Mutations in an antibody Fv modelled against a Rhodococcus sigma-70 region 4 protein

The target is an RNA polymerase sigma factor 70 region 4 type 2 domain-containing protein from Rhodococcus, possibly a single domain of it, with this sequence: MQVDSCRSAVLEAVEALPALERETLALVFYRGMSCDEVAATMKTTVDVVRDRLHVGARTLLAGVGGRL

The starting design is an Fv of 241 residues, with these heavy and light chains: VH: QVQLVQSGAEVKKPGSSVKVSCKASGGSSSGYATSWVRQAPGQGLEWMGWIIPLLDVENYAQKFQGRVIITADESSNTAYMELNSLKSEDTAVYYCAKGRVRLSLTGGFLFAEPLSIWGQGTMVTVSS VL: DIVLTQTPLSLPVSLGDQASISCRSSQSLLDSNGNNNLHWYLQKPGQSPKLLIYKVSNRFSGVPDRFSGSGSGTDFTLKISRVEAEDLGVYFCSQNVFLFRFTFGAGTKLELK

Predicted starting complex, target first:
Amino acid sequence: MQVDSCRSAVLEAVEALPALERETLALVFYRGMSCDEVAATMKTTVDVVRDRLHVGARTLLAGVGGRL
Amino acid sequence: QVQLVQSGAEVKKPGSSVKVSCKASGGSSSGYATSWVRQAPGQGLEWMGWIIPLLDVENYAQKFQGRVIITADESSNTAYMELNSLKSEDTAVYYCAKGRVRLSLTGGFLFAEPLSIWGQGTMVTVSS
Amino acid sequence: DIVLTQTPLSLPVSLGDQASISCRSSQSLLDSNGNNNLHWYLQKPGQSPKLLIYKVSNRFSGVPDRFSGSGSGTDFTLKISRVEAEDLGVYFCSQNVFLFRFTFGAGTKLELK
Repeated sequence: MQVDSCRSAVLEAVEALPALERETLALVFYRGMSCDEVAATMKTTVDVVRDRLHVGARTLLAGVGGRL
Repeated sequence: QVQLVQSGAEVKKPGSSVKVSCKASGGSSSGYATSWVRQAPGQGLEWMGWIIPLLDVENYAQKFQGRVIITADESSNTAYMELNSLKSEDTAVYYCAKGRVRLSLTGGFLFAEPLSIWGQGTMVTVSS
Repeated sequence: DIVLTQTPLSLPVSLGDQASISCRSSQSLLDSNGNNNLHWYLQKPGQSPKLLIYKVSNRFSGVPDRFSGSGSGTDFTLKISRVEAEDLGVYFCSQNVFLFRFTFGAGTKLELK
């Protein structure tokens, strides 16, 4: 039996994300909401939504071991 | 629903560059990855790279690293692919295609759904 | 890079025949959620490729049920139970396991005898 250490690192990265970045990623990439819809829902601006996406997603992509 | 319309055919000389555009219309394309895929005459499909405009990240197939630049302009819903230092073997139809970027909560990673929306293709001919 | 090998490269048929196309990958396409990330596209003459089957066996919207996919790990099969004229063209298998890196098989041309 062998544990997939690359996938374990990705799971740890998701759980380590700040709550706002994690929620923003989920609204966009799990729920399929637009940035405008997310901004309205979270009562913030589209620019803030994009900043949260950038921080959160780059962390997840780096955690898989792939290039960003 | 979402439709991709590409720029027109181009004839280029070896050593020059080409830039193909891909405009999305007919719906929101937020949260999509845009890939560029080419097909030489009588040949198969060759993935060149992708961009996820919302994340401002792109990635290229190793074969094209250093020669291809993929960009996007979110305000106009348009992606671009520029291929430099053209050679005759770059003669091909160039497609843009989109797949949604999703988050797997159980796997904790981002992934792309398969390419479900395709542009009409842009013929690029490179001849001396 | 994950290499996909399709067989046959050319498949002559008569209308009404059953057709079967194989795709073998150089490594497992299974992700951590238990999904095999193998997809099938059809490119009809003069057209863009169109998604046909995703994740081995799921028919994309509008795809007739005479198309079916099967397989796991590294060996995958697309079957057409009764070939119709609109099914003629080139079939590509494709994968995008992690990192959004797509690769394609070389294609199988389904054509009339």

Binder residues carry the prefix H: (heavy) or L: (light), and unprefixed residues, such as H54 or L60, belong to the target. Numbering is sequential along each chain. All structures and effects on binding described here are computed predictions, not laboratory measurements.

The site is largely helical, and the starting design engages it mainly through the heavy chain. In CDR-H2, H:L54 rests on C35 and L53, H:L55 lies against F29, L53 and A57, and H:D56 meets H54 and R58. CDR-H3 covers L25, F29 and Y30, while the framework residue H:E74 forms a salt bridge with R50. The light chain reaches G66 through L:L99. Each design is made from, and compared with, the working design, meaning the best one up to that point.

Design 1. H:G108F is expected to enhance affinity greatly. The original glycine in CDR-H3 only grazes V10, V14 and L60, whereas the phenylalanine packs against L17, R22 and L60. The ring probably fills a hydrophobic space that glycine leaves empty, bounded by two leucines and the aliphatic stem of the arginine. The binding pose also shifts, bringing H:L54 onto F29 and H:V57 onto L61, so part of the benefit may arise away from the mutation. This becomes the working design.

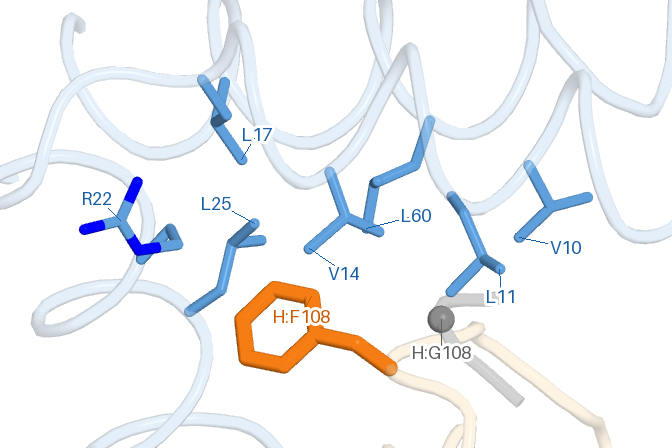
H:G108F among target residues V10, V14, L17, R22 and L60, with the old side chain in gray, the new one in orange and the target's residues in blue. The close-ups each come from a single predicted structure, whose polar contacts are dashed; the text goes by what most predictions agree on, which may be fewer bonds.

Design 2. With H:L55Y/L:F98L, a large reduction in affinity is expected. In the working design, H:L55 of CDR-H2 sits against F29, L53 and A57, and L:F98 of CDR-L3 lies on L68. The mutant cannot be placed on the target with confidence, so its contacts are unknown. Tyrosine may be too bulky for the space that leucine occupies, but the loss of the light-chain ring could also matter. Both mutations are discarded.

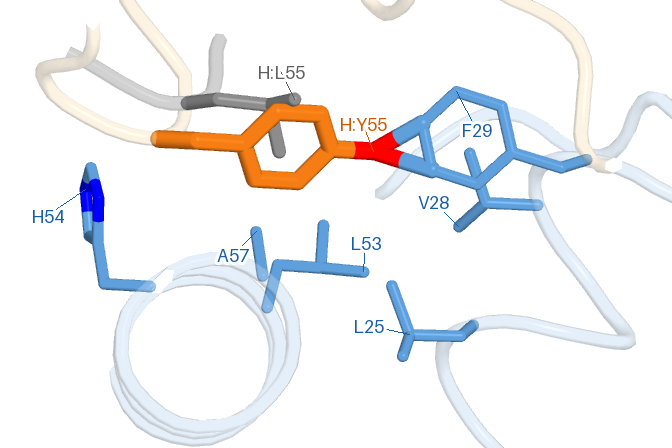
H:L55Y with target residues L25, V28, F29, L53, H54 and A57.

Design 3. H:P53D/H:L54P is expected to reduce affinity sharply. H:P53 only brushes R50, and the aspartate makes no stable contact despite that nearby positive charge. H:L54 packs on F29 and L53 and has a backbone hydrogen bond to H54; proline there reaches only C35. A new contact between H:I52 and F29 does not compensate. Moving a proline by one position may distort CDR-H2 as well as removing a hydrophobic side chain, although the two mutations cannot be judged separately. The working design is unchanged.

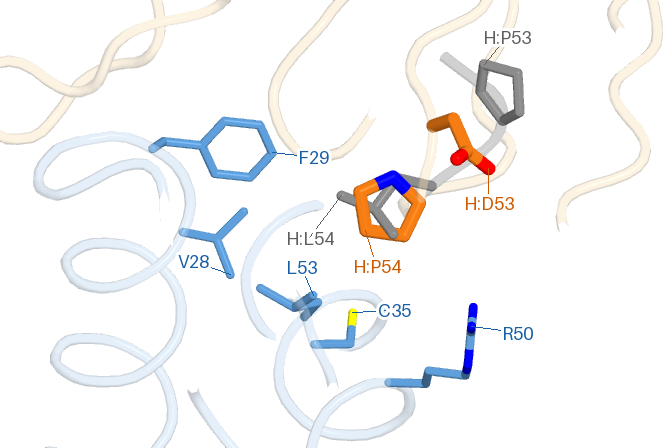
H:P53D/H:L54P with target residues V28, F29, C35, R50 and L53.

Design 4. L:R101H leaves the expected affinity about where it was. Neither arginine nor histidine at this CDR-L3 position holds a lasting contact with the target, which is consistent with a side chain outside the interface. Elsewhere, H:V57 loses its contact with L61 at no evident cost. The mutation is not retained.

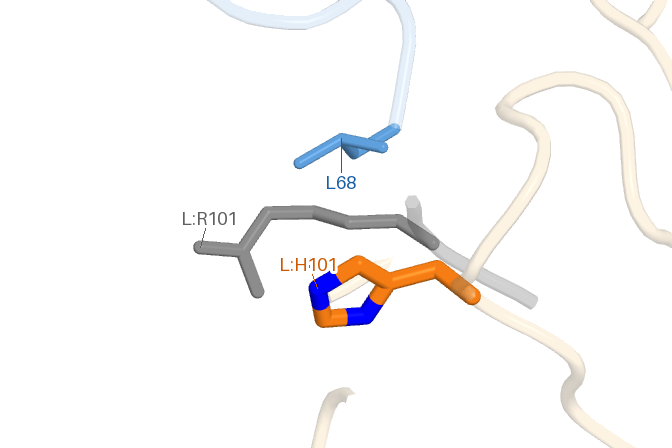
L:R101H with target residue L68.

Design 5. No appreciable change in affinity is expected from L:F98Y/L:F100E. The aromatic ring at L:98 moves from L68 to R67, and position L:100 has no persistent partner as either phenylalanine or glutamate. H:D56 gains packing on H54, while H:V57 again leaves L61. The light chain appears to exchange one peripheral contact near the target's C terminus for another of similar value. Neither mutation is kept.

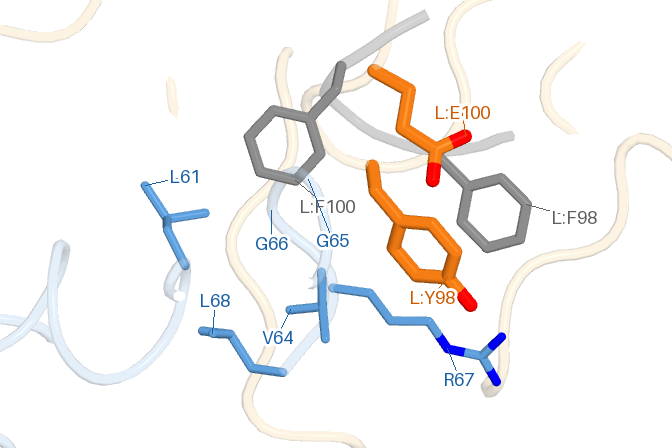
L:F98Y/L:F100E with target residues L61, V64, R67 and L68.

Design 6. H:L54T is expected to reduce affinity. Leucine packs on F29 and L53, whereas threonine makes only glancing contact with V28, C35, R50 and L53. The backbone hydrogen bond to H54 passes from H:54 to H:L55, so the lost packing is the likelier cause. A short, polar side chain seems a poor match for this hydrophobic patch, in keeping with design 3, where the leucine is also removed. H:L54 stays.

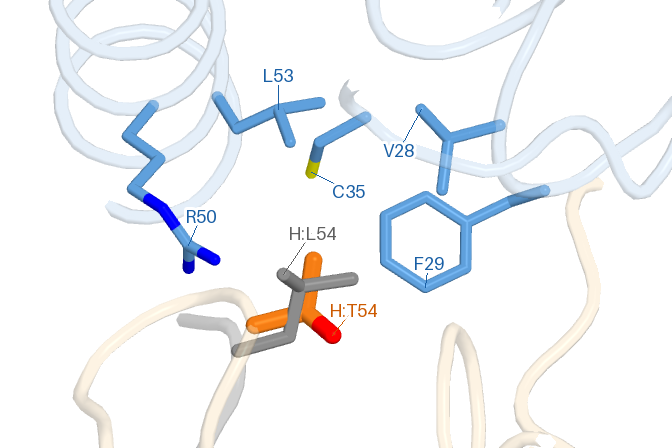
H:L54T with target residues V28, F29, C35, R50 and L53.

Design 7. Affinity is expected to fall steeply with H:F108P/L:F100I, and the model finds no reliable binding arrangement. H:F108 lies against L17, R22 and L60 in the working design, while L:F100 has no stable contact and accepts glutamate in design 5. The heavy-chain mutation is therefore the more plausible cause, though it is not tested alone. Proline lacks the reach of the aromatic ring and also constrains the CDR-H3 backbone. The pair is rejected.

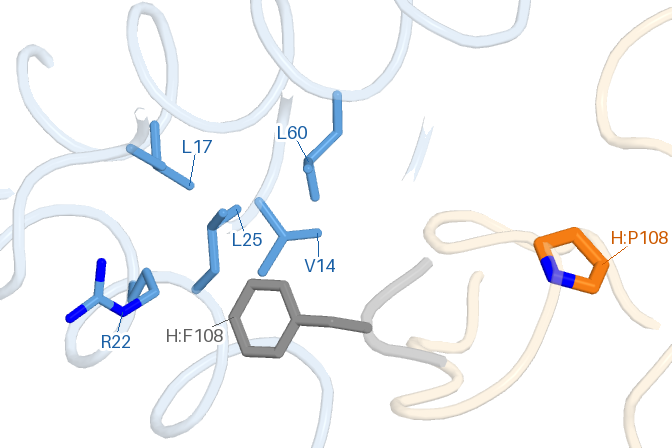
H:F108P, laid onto the pose of the working design, with target residues V14, L17, R22, L25 and L60.

Design 8. H:V57I is expected to have little effect on affinity. Valine at this CDR-H2 position packs on L61, and isoleucine packs on R58 and L68 instead. Both are branched hydrophobic residues, and the extra carbon seems to relocate the contact without improving it. The working design keeps its valine.

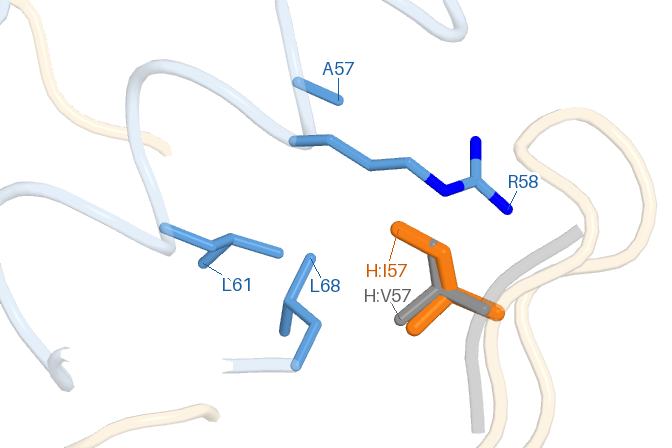
H:V57I with target residues A57, R58, L61 and L68.

Design 9. An enhancement in affinity is expected from H:G31R. Glycine in CDR-H1 scarcely reaches F29. Arginine packs on F29 and G32 and hydrogen-bonds to the backbone of V28, G32 and M33, where a target helix runs into a loop. Such helix ends tend to expose carbonyl oxygens, which suit a long, positively charged donor and probably explain the gain.

The pose shifts as well. The backbone of H:P53 now bonds to R50, and those of H:L55 and H:D56 to H54, while H:L54 loses its packing on F29 and H:L103 its backbone bond to that residue. H:G31R joins H:G108F in the working design.

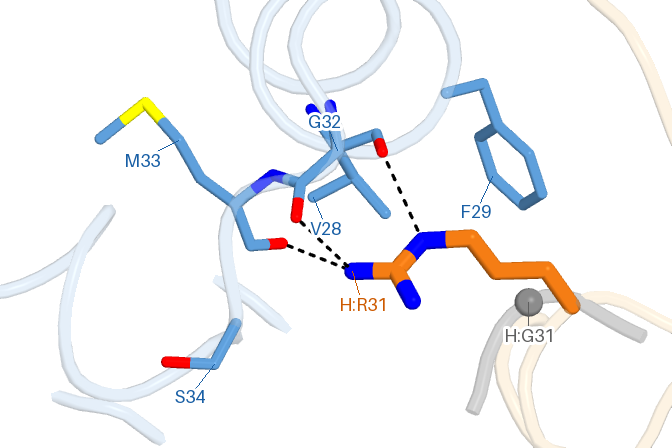
H:G31R with target residues V28, F29, G32, M33 and S34.

Design 10. H:R102G/L:S32L is expected to enhance affinity. H:R102, which bonds to the backbone of F29 and Y30 in the starting design, has no steady partner at this stage, and glycine only skims F29. In CDR-L1, L:S32 likewise has no stable contact, but leucine packs on R7, V10 and L11 of the target's first helix.

CDR-H3 also readjusts: H:L103 trades A26 for Y30, H:F108 trades L60 for A26, and H:S104 gains a backbone hydrogen bond to Y30. The new hydrophobic contact and a more flexible loop may both contribute, and neither mutation is tested alone. Both are carried into the working design.

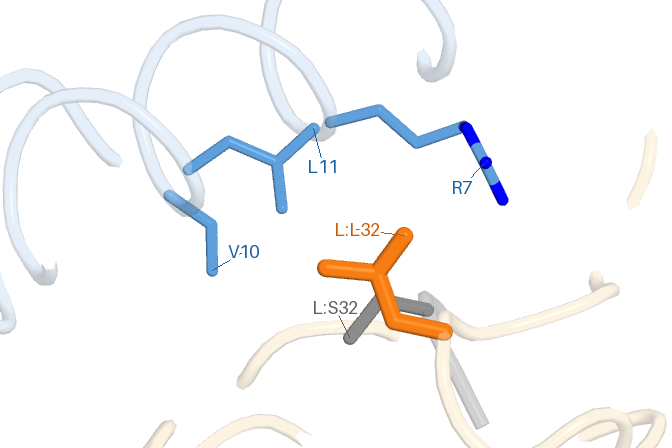
L:S32L with target residues R7, V10 and L11.

Design 11. For H:L105P, the expected affinity is essentially unchanged. The CDR-H3 leucine packs on Y30, and proline keeps only a faint contact with it. That packing appears dispensable, perhaps because H:L103 and H:S104 also engage Y30 in the working design. The proline is not adopted.

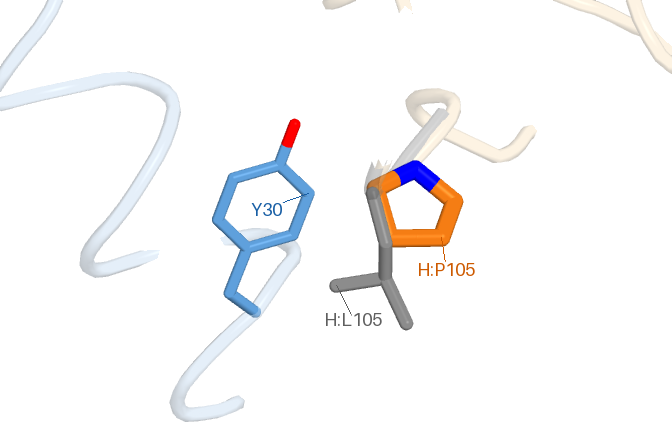
H:L105P with target residue Y30.

Design 12. H:P114A is expected neither to enhance nor to reduce affinity noticeably. This position lies late in CDR-H3 and makes no sustained contact with the target as either residue. The rigidity of proline is apparently not needed here to present the loop. The working design remains as it is.

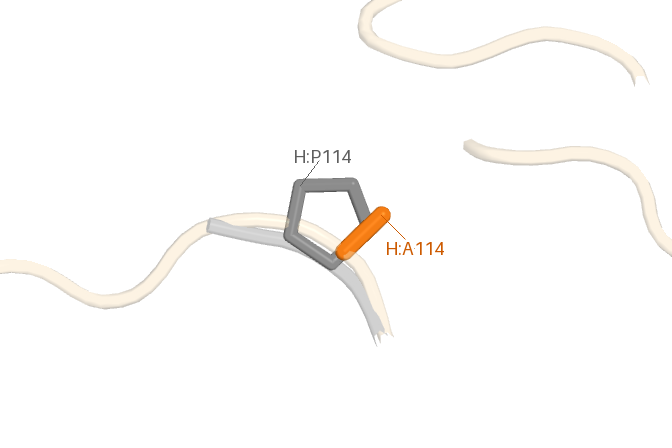
H:P114A, with no target residue close enough to be drawn.

Design 13. L:R101L brings no clear change in expected affinity. The arginine now grazes G65, and leucine grazes C6 instead, while L:D1 gains a backbone-to-backbone hydrogen bond with M1. These marginal contacts near the ends of the target chain seem to add little, whether L:101 is charged or hydrophobic. The mutation is set aside.

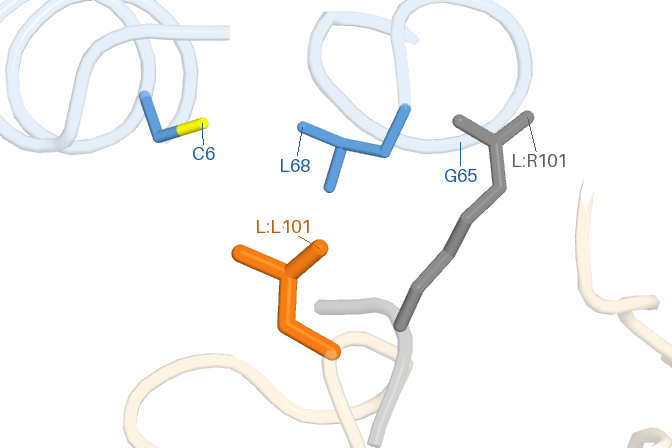
L:R101L with target residues C6, G65 and L68.

Design 14. H:L105P/L:R101H is expected to bind about as well as the working design. Proline again loosens the contact with Y30, and histidine packs on L68 in place of the arginine's slight contact with G65. Each mutation is neutral on its own, the histidine in an earlier background, and combining them reveals no benefit. Neither is carried forward.

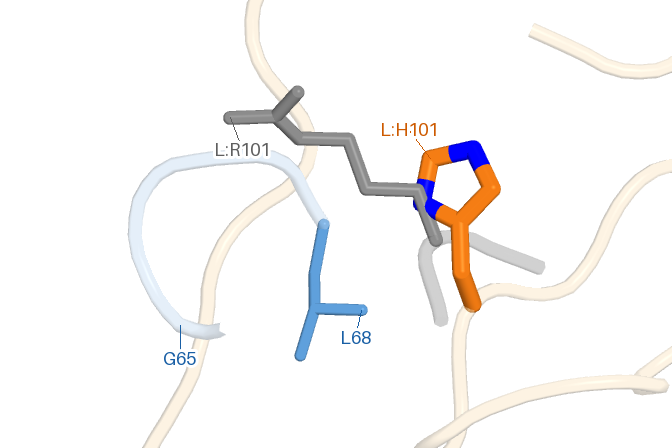
L:R101H with target residues G65 and L68.

Design 15. H:L55W/L:Q27Y is expected to reduce affinity severely, and no dependable pose emerges. In the working design, H:L55 packs on F29, L53 and A57 and bonds through its backbone to H54. L:Q27 of CDR-L1 lies on Q2 and V3 and hydrogen-bonds to the backbone of V3. Either mutation could disrupt the interface. The parallel with design 2 suggests that H:55 has no room for a large aromatic ring, although both designs include a second mutation. The pair is dropped.

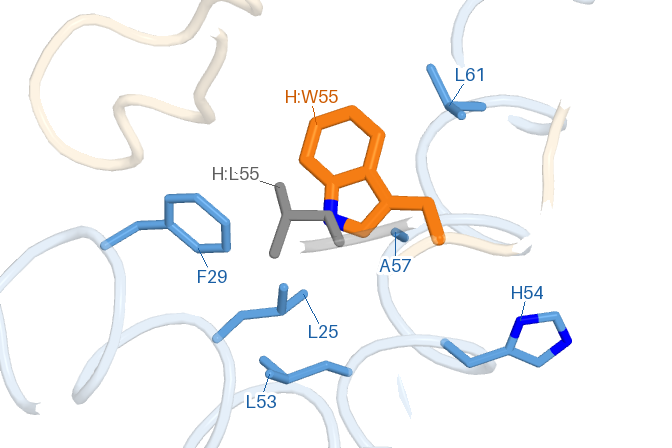
H:L55W with target residues L25, F29, L53, H54, A57 and L61.

The best design overall is design 10, which carries H:G31R/H:R102G/H:G108F/L:S32L. Its interface is predicted with confidence, and its affinity is expected to be much higher than that of the starting design. Its sequences are: VH: QVQLVQSGAEVKKPGSSVKVSCKASGGSSSRYATSWVRQAPGQGLEWMGWIIPLLDVENYAQKFQGRVIITADESSNTAYMELNSLKSEDTAVYYCAKGRVGLSLTGFFLFAEPLSIWGQGTMVTVSS VL: DIVLTQTPLSLPVSLGDQASISCRSSQSLLDLNGNNNLHWYLQKPGQSPKLLIYKVSNRFSGVPDRFSGSGSGTDFTLKISRVEAEDLGVYFCSQNVFLFRFTFGAGTKLELK

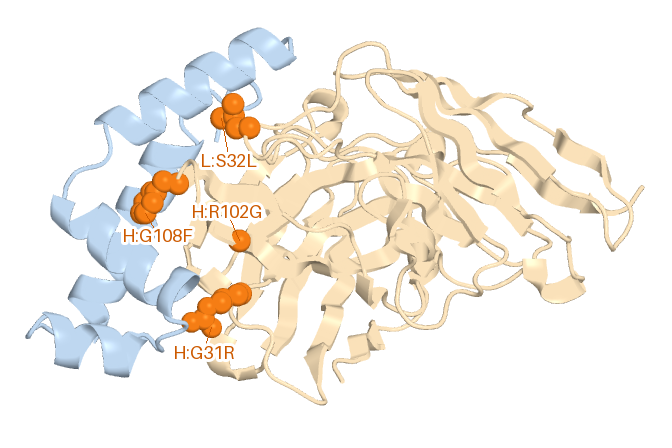
The whole final complex, with the target in pale blue, the binder in pale orange and the side chains that differ from the start as orange spheres.

For this target, the predictions favor hydrophobic coverage of the helices, supported by hydrogen bonds to exposed backbone. The largest predicted gain comes from phenylalanine at H:108, which finally lies against L17, R22, L25, A26 and Y30. Leucines at H:54 and H:55 cover L53, and H:L55 joins H:V101, H:L103 and H:L110 around F29. Arginine at H:31 supplies a long hydrogen-bond donor for the backbone of V28, G32 and M33, and H:E74 pairs with R50. Leucine at L:32, favored together with glycine at H:102, extends the interface onto R7, V10 and L11.

The predictions argue against a short polar residue at H:54. On the less certain evidence of paired mutations, they also disfavor large aromatics at H:55 and proline at H:54 or H:108. The replacements tried at H:57, H:105, H:114 and L:101 are tolerated but offer no predicted gain.